Researcher: The target is a DUF7344 domain-containing protein from Salinigranum: MSSHSATVDAQLPTTETGLTADELFGVITTARRRNVLSVLSRHEGSVTLASLASTLEAGDSGQWSTPSVTLHHLVLPELERTNLVNRDGDAVVLTDGGESVAAWLDAVEAS

The starting antibody Fv, numbered sequentially along each chain, is: VH: EVKLVESGPELKKPGETVKISCKASGFFFTAYAINWVKQAPGKGLKWMGWIDAGTGEPTYADDFKGRFAFSLETSASTAYLQINNLKNEDTATYFCARRIRSRRNLNYWGQGTTLTVSS VL: DIVMTQAPATLSVTPGDRVSLSCRASQSIDKYLYWYQQKSHESPRLLLKYTSTLASGIPSRFSGSGSGSDFTLTINSVEPEDVGMYYCQNFYNNVITFGGGTKLEIK

Folding the sequences together gives this model.
């Protein structure tokens, strides 16, 4: 156990996701993936790709030149592969594993 | 593995106090609210309130403002339900259940603690 | 506070039947409606989130529908292990409210 402040002693959600710590860190090291999980955690149920892209573009001040294309081809595939999100056409939703990762990220970043 | 393990059954008399524990493991405790739910014998589920494991702030349902107190021992990932001045109508099974702070559902439940209050 | 009303109180079925359980809210709750199953002598478990999203490990024979104030849990082909109580739940204004429950039993 690493020594750190009394405010943070995080347990990675390896049990809830079925992912190893290395796999989880590999997925969440990318800011774009963390942002997607954060945005999806603010909504219950599914979010359309267009709505997700619009939300990310507004929050990122235009860093995403083609957010829908980037989400579809680069960001969402890894989140799907690791079973943190599900996709059905344009609909995107957090899995239970994805919800646990988003909760963990939120708590760690808030501290 | 996500677990909520509650303390064992209690047999009490009216006027006494009980303290039920709910020990969490397998998840990041402070990201959640620990809810308490009462189920009287043969009856449905009645929400009692929650305690935010991150802030320690309790919220009580109206019917449970008074003799009921929620508390935490964060270093042990444990939530507590204390019931003072026990009454016969407190006879019930008490469940703890976790809720992700940004969500509205109770996605994991303890096994329940049976409390019997009788003269 | 929101009142959640479930019907019927008891539902007697034969394995393989398609059945529907009703949950009605006293005012619109959009799609913020959750379903739980409680088997005899067990704790409740989450079945459906946000009206229709299956919780992890829940069989696809369970489905949910509705919006506003009228919601339905459907079991497409009832299995013997589905016997138990079913509760709907809402969360509004920091208050969680359960319905009275529907008992599902085998004839």
């Amino acid at each position: 156990m690493s020594s750190h402040s009394a405010t943070v002693d995080a347990q990675l959600p390896t049990t809830e996701t079925g992912l190893t710590a290395d796999e989880l860190f590999g997925v969440i090291t990318t800011a774009r993936r963390r942002n997607v999980l954060s945005v999806l955690s603010r909504h219950e149920g599914s979010v359309t790709l267009a709505s997700l892209a619009s939300t990310l573009e507004a929050g990122d001040s235009g860093q995403w030149s083609t957010p829908s294309v980037t989400l579809h081809h680069l960001v969402l595939p890894e989140l799907e592969r690791t079973n943190l999100v599900n996709r059905d056409g344009d609909a995107v939703v957090l899995t239970d594993g994805g919800e646990s990762v988003a909760a963990w990220l939120d708590a760690v970043e808030a501290s | 593995e996500v677990k909520l393990v509650e303390s064992g059954p209690e047999l009490k008399k009216p006027g006494e106090t009980v303290k039920i524990s709910c020990k969490a493991s397998g998840f990041f405790f402070t990201a959640y609210a620990i809810n308490w739910v009462k189920q009287a014998p043969g009856k449905g589920l009645k929400w009692m309130g929650w305690i935010d494991a991150g802030t320690g702030e309790p919220t009580y349902a109206d019917d449970f403002k008074g003799r009921f107190a929620f508390s935490l021992e964060t270093s042990a990932s444990t939530a507590y339900l204390q019931i003072n001045n026990l009454k016969n109508e407190d006879t019930a099974t008490y469940f703890c259940a976790r809720r992700i702070r940004s969500r509205r559902n109770l996605n994991y439940w303890g096994q329940g603690t049976t409390l019997t209050v009788s003269s | 506070d929101i009142v959640m009303t479930q019907a019927p109180a008891t539902l007697s079925v034969t394995p393989g039947d398609r059945v529907s359980l009703s949950c009605r809210a006293s005012q619109s709750i959009d799609k913020y409606l959750y379903w739980y199953q409680q088997k005899s002598h067990e704790s409740p478990r989450l079945l459906l989130k946000y009206t229709s999203t299956l919780a992890s490990g829940i069989p696809s024979r369970f489905s949910g529908s509705g919006s506003g104030s009228d919601f339905t849990l459907t079991i497409n082909s009832v299995e013997p292990e589905d016997v138990g109580m079913y509760y709907c739940q809402n969360f509004y204004n920091n208050v969680i409210t359960f319905g009275g429950g529907t008992k599902l039993e085998i004839k």

Modeller: All structures and binding effects here are computed predictions, not measurements.

Researcher: Is it bad news to put serine in place of heavy-chain Phe27, phenylalanine in place of light-chain Tyr32 and isoleucine in place of light-chain Tyr50?

Modeller: Yes, predicted binding suffers badly, and no reliable pose emerges. Tyr50 originally rests against target Glu44 and Gly45, while the other two only graze the target. Losing that ring may matter, but the three changes share the blame.

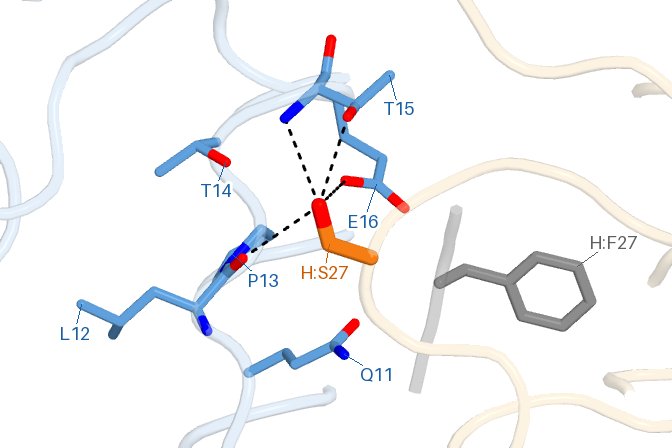
Serine replaces heavy-chain Phe27 near target Gln11 and Glu16, with the old side chain gray, the new orange and the target blue. The close-ups each come from a single predicted structure, whose polar contacts are dashed; some don't hold up in repeat predictions, and the text doesn't count them.

Researcher: Do lysine in place of heavy-chain Arg104 and serine in place of light-chain Thr53 improve binding?

Modeller: No, predicted binding stays about the same, so the incumbent, our best design so far, stands. Position 104 keeps its charge but loses a backbone hydrogen bond to target Glu44, and position 53 loses a faint touch on target Gly45. Neither contact seems essential.

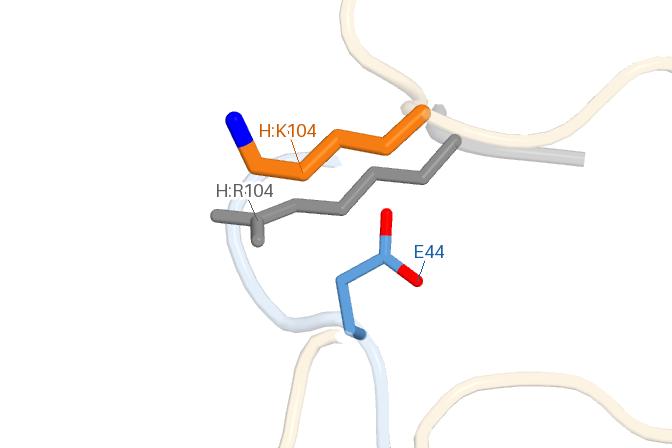
Lysine replaces heavy-chain Arg104 beside target Glu44.

Researcher: Imagine heavy-chain leucine in place of Phe28, arginine in place of Asn105 and aspartate in place of Asn107. How does affinity compare?

Modeller: Predicted affinity is higher, and this becomes the incumbent. Asn105 only brushes target Glu44, whereas arginine in this CDR-H3 position forms salt bridges with Glu44 and Glu99. That plausibly outweighs Leu28 keeping target Trp104 but losing Ala107, and Asp107 sitting near the like-charged target Glu16.

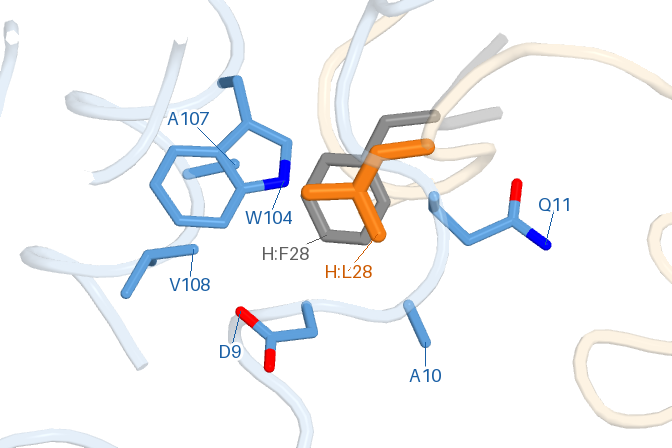
Leucine replaces heavy-chain Phe28 near target Trp104 and Ala107.

Researcher: Where does a mutant stand with threonine in place of heavy-chain Leu28, lysine in place of heavy-chain Arg105 and arginine in place of light-chain Lys49?

Modeller: Behind the incumbent, by prediction. Thr28 leaves target Trp104 for Asp9 and the Gln11 backbone. Lys105 bridges target Asp96 and Glu99 instead of Glu44 and Glu99, and Arg49 adds polar contacts. These may not repay the lost hydrophobic packing.

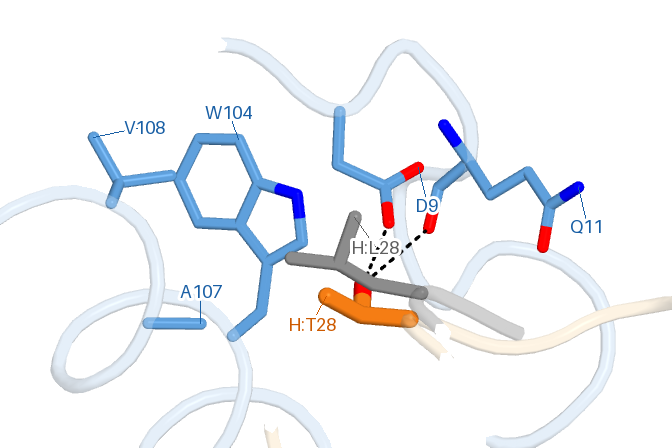
Threonine replaces heavy-chain Leu28 near target Asp9, Gln11 and Trp104.

Researcher: Is binding worse or better with glycine in place of heavy-chain Arg104, proline in place of light-chain Tyr32 and glycine in place of light-chain Ala55?

Modeller: Worse, the predictions suggest. Gly104 and Pro32 make firmer contact with target Glu44, but heavy-chain Arg105 loses its bridge to it and light-chain Tyr34 its packing. Gly55 drops a slight touch on target Asp96. Glycine and proline alter backbone flexibility, which may unsettle the loops.

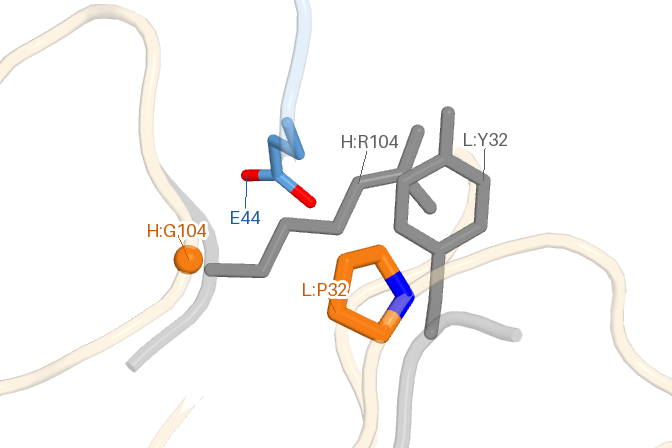
Proline replaces light-chain Tyr32 and glycine replaces heavy-chain Arg104 around target Glu44.

Researcher: Does binding suffer with methionine in place of heavy-chain Ser102 and leucine in place of light-chain Phe91?

Modeller: No, predicted binding rises, and both changes carry forward. Ser102 skims target Ser41, while the longer methionine also reaches Arg42 and Asp106, though lightly. Position 91 has no lasting target contact either way, so the contacts explain little of the gain.

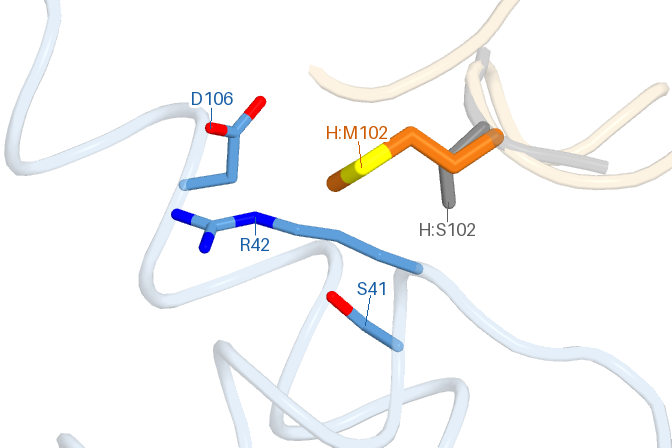
Methionine replaces heavy-chain Ser102 near target Ser41, Arg42 and Asp106.

Researcher: Do heavy-chain serine in place of Phe27 and glutamine in place of Leu28 strengthen binding?

Modeller: No, the mutant is predicted to bind worse. Ser27 sits more snugly against target Glu16, and Gln28 retains the contacts with target Gln11 and Trp104. Lost contacts don't explain it, though making both CDR-H1 residues polar may weaken hydrophobic burial.

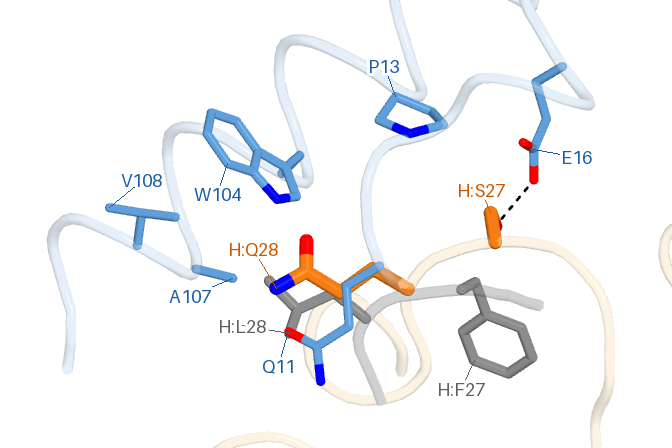
Serine and glutamine replace heavy-chain Phe27 and Leu28 near target Gln11, Glu16 and Trp104.

Researcher: Suppose the light chain has isoleucine in place of Tyr32 and serine in place of Tyr50. What happens to affinity?

Modeller: Computed affinity is lower. Position 32 remains marginal, but little Ser50 cannot cover target Glu44 and Gly45 as the ring does, and light-chain Tyr34 also stops packing there. New salt bridges elsewhere apparently don't compensate.

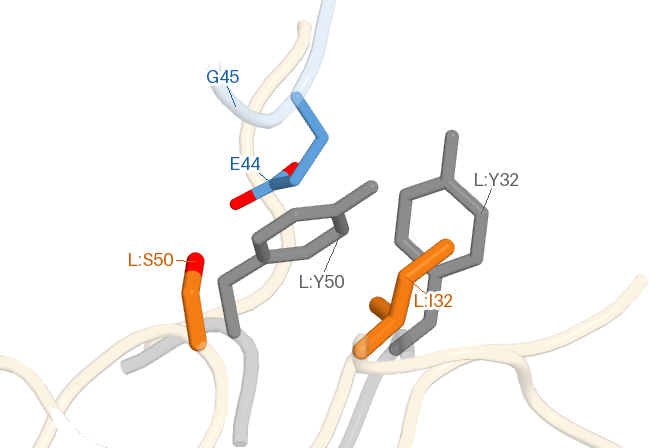
Isoleucine and serine replace light-chain Tyr32 and Tyr50 near target Glu44 and Gly45.

Researcher: How does a mutant rank with leucine in place of heavy-chain Phe27, glycine in place of heavy-chain Arg105 and aspartate in place of light-chain Tyr34?

Modeller: Far behind the incumbent in predicted binding, with no trustworthy pose. Phe27 hardly contacts the target, but glycine removes Arg105's salt bridges, and aspartate puts negative charge where Tyr34 hydrogen-bonds to target Glu44. Repulsion there seems likely.

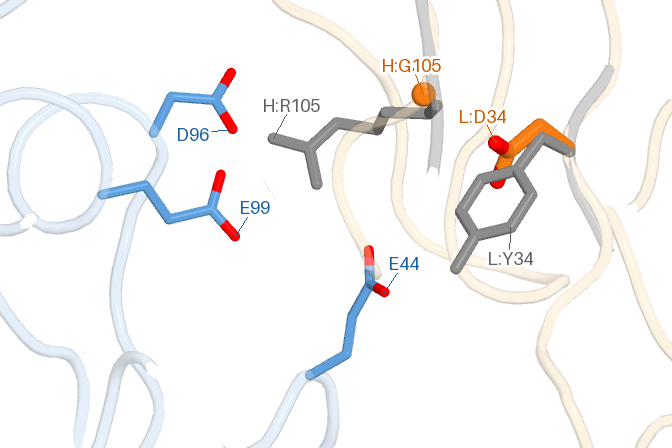
Glycine replaces heavy-chain Arg105 and aspartate replaces light-chain Tyr34, overlaid on the earlier pose near target Glu44, Asp96 and Glu99.

Researcher: Which way does binding go with heavy-chain histidine in place of Arg101 and leucine in place of Arg104?

Modeller: Much worse, most likely, and the modelled pose is uncertain. Arg101 bridges target Asp106, which a shorter, mostly neutral histidine would struggle to do. Arg104 only grazes target Glu44, but losing both charges probably weakens attraction to this acidic surface.

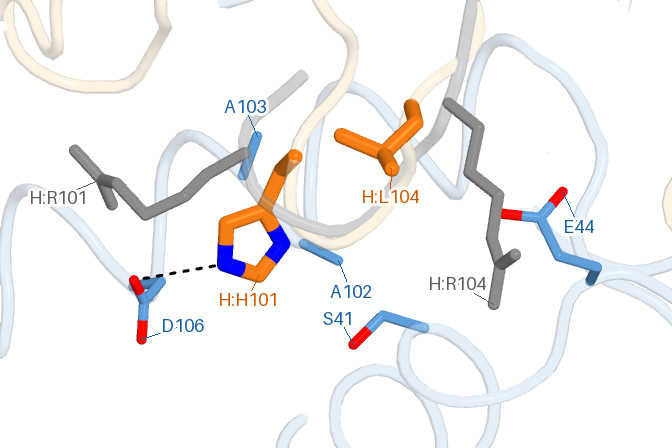
Histidine and leucine replace heavy-chain Arg101 and Arg104 near target Asp106 and Glu44.

Researcher: Is there a penalty for asparagine in place of heavy-chain Arg105 and methionine in place of light-chain Tyr50?

Modeller: Yes, predicted binding suffers greatly, leaving no dependable pose. Neutral asparagine cannot form the salt bridges with target Glu44 and Glu99, and flexible methionine may poorly imitate a flat ring against Glu44 and Gly45.

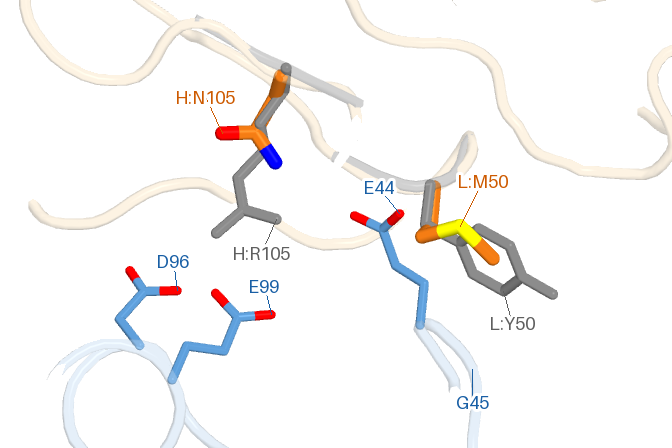
Asparagine replaces heavy-chain Arg105 and methionine replaces light-chain Tyr50, overlaid on the earlier pose near target Glu44, Gly45 and Glu99.

Researcher: Does the antibody bind better with heavy-chain phenylalanine in place of Leu28, serine in place of Met102 and glutamine in place of Arg103?

Modeller: No, it is predicted to bind far worse, without a convincing pose. Two changes restore starting residues. The third removes Arg103, which hydrogen-bonds to the backbone of target Ser41 and His43, lies against Glu44 and bridges Glu99. Glutamine lacks that reach and charge, making it the main suspect.

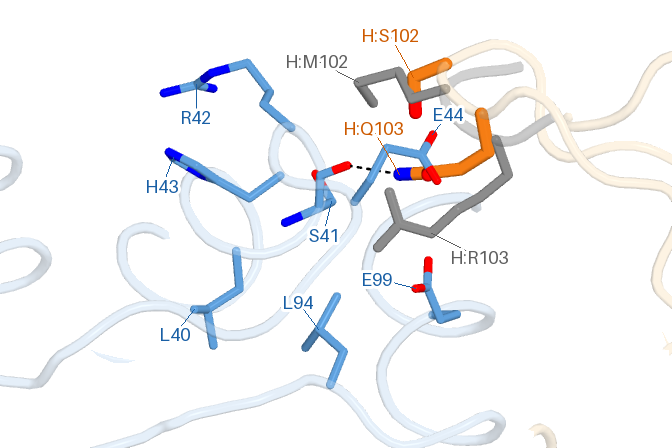
Serine and glutamine replace heavy-chain Met102 and Arg103 near target Ser41, His43, Glu44 and Glu99.

Researcher: Picture light-chain aspartate in place of Lys49 and phenylalanine in place of Tyr50. How does affinity compare?

Modeller: Predicted affinity is far lower. Phe50 preserves the packing on target Glu44 and Gly45, so suspicion falls on the framework charge reversal. Lys49's bridge to target Asp96 gives way to an aspartate near Glu44, which also loses its bridge with heavy-chain Arg105.

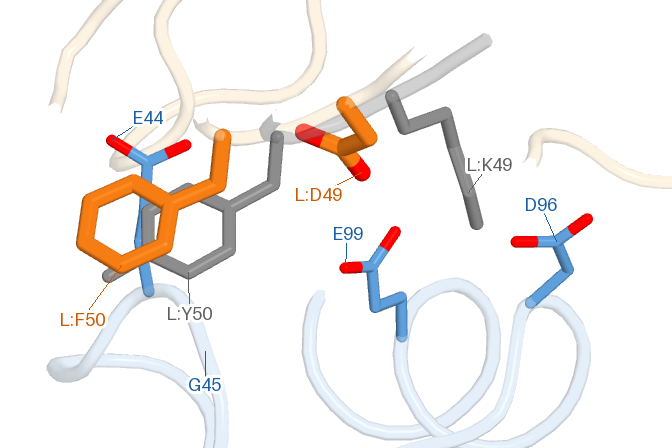
Aspartate and phenylalanine replace light-chain Lys49 and Tyr50 near target Glu44, Gly45 and Asp96.

Researcher: Where do heavy-chain isoleucine in place of Thr30 and leucine in place of Ala33 leave us?

Modeller: Ahead in predicted binding, making this the incumbent. Position 30 just brushes target Ala107 before and after, and position 33 stays off the target. The contacts offer no explanation, although larger hydrophobic side chains might steady CDR-H1.

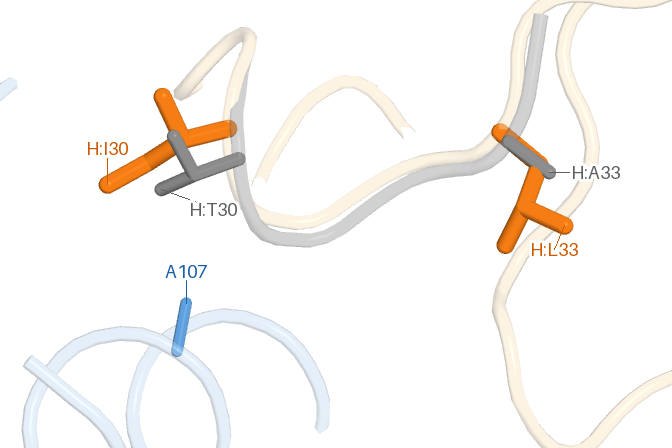
Isoleucine and leucine replace heavy-chain Thr30 and Ala33, shown with target Ala107.

Researcher: Is binding worse or better with serine in place of heavy-chain Phe27 and phenylalanine in place of light-chain Tyr34?

Modeller: Much worse, according to the prediction. Phe34 still packs against target Glu44 but lacks the hydroxyl to hydrogen-bond with it. Ser27 gains hydrogen bonds to target Leu12 and Glu16, yet heavy-chain Val2 and Arg98 both lose Glu16. Phe27 may therefore help position its neighbours.

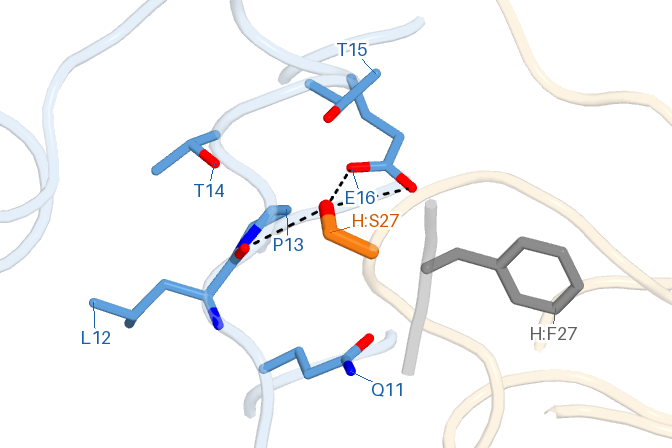
Serine replaces heavy-chain Phe27 near target Leu12 and Glu16.

Researcher: Is it bad news to have heavy-chain phenylalanine in place of Leu28, serine in place of Met102 and asparagine in place of Arg105?

Modeller: Yes, predicted binding falls, so the incumbent stays. Phe28 regains target Ala107, and Ser102 trades packing on target Arg42 for a hydrogen bond to the Ser41 backbone. Asn105 loses both salt bridges, probably the main cost.

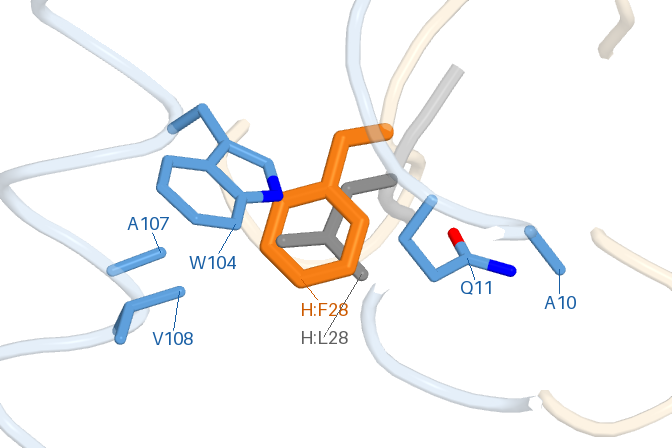
Phenylalanine replaces heavy-chain Leu28 near target Gln11, Trp104 and Ala107.

Researcher: Which design is best overall?

Modeller: The one carrying heavy-chain Leu28, Ile30, Leu33, Met102, Arg105 and Asp107 with light-chain Leu91. It has a confidently modelled interface and is predicted to bind far better than the start: VH: EVKLVESGPELKKPGETVKISCKASGFLFIAYLINWVKQAPGKGLKWMGWIDAGTGEPTYADDFKGRFAFSLETSASTAYLQINNLKNEDTATYFCARRIRMRRRLDYWGQGTTLTVSS VL: DIVMTQAPATLSVTPGDRVSLSCRASQSIDKYLYWYQQKSHESPRLLLKYTSTLASGIPSRFSGSGSGSDFTLTINSVEPEDVGMYYCQNLYNNVITFGGGTKLEIK

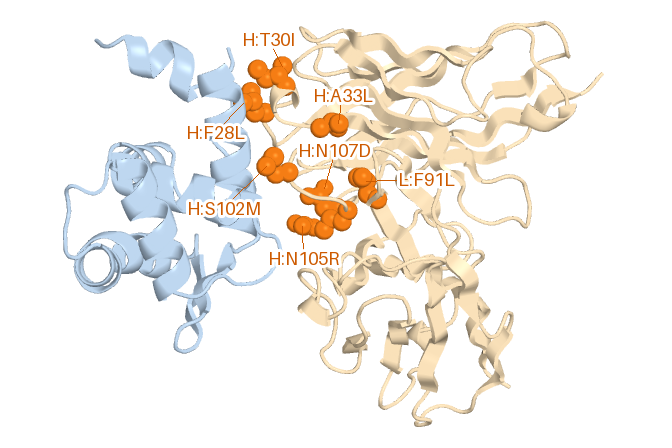
The final complex shows the target in pale blue, the binder in pale orange and the changed side chains as orange spheres.

Researcher: What does this target want from a binder?

Modeller: The predictions favor positive charge facing its acidic residues. Heavy-chain Arg103 and Arg105 engage the target's Glu44 and Glu99 region, Arg101 meets target Asp106, and Arg98 meets target Glu16. Light-chain Lys49 pairs with target Asp96.

They also favor light-chain Tyr34, with its hydroxyl, and Tyr50 around target Glu44, plus hydrophobic heavy-chain Leu28 against target Trp104 and Met102 against target Arg42.

Avoid acidic residues near target Glu44, neutralizing those arginines, and replacing heavy-chain Phe27 or making position 28 polar. Every mutant combines changes, so each single-residue preference remains an inference.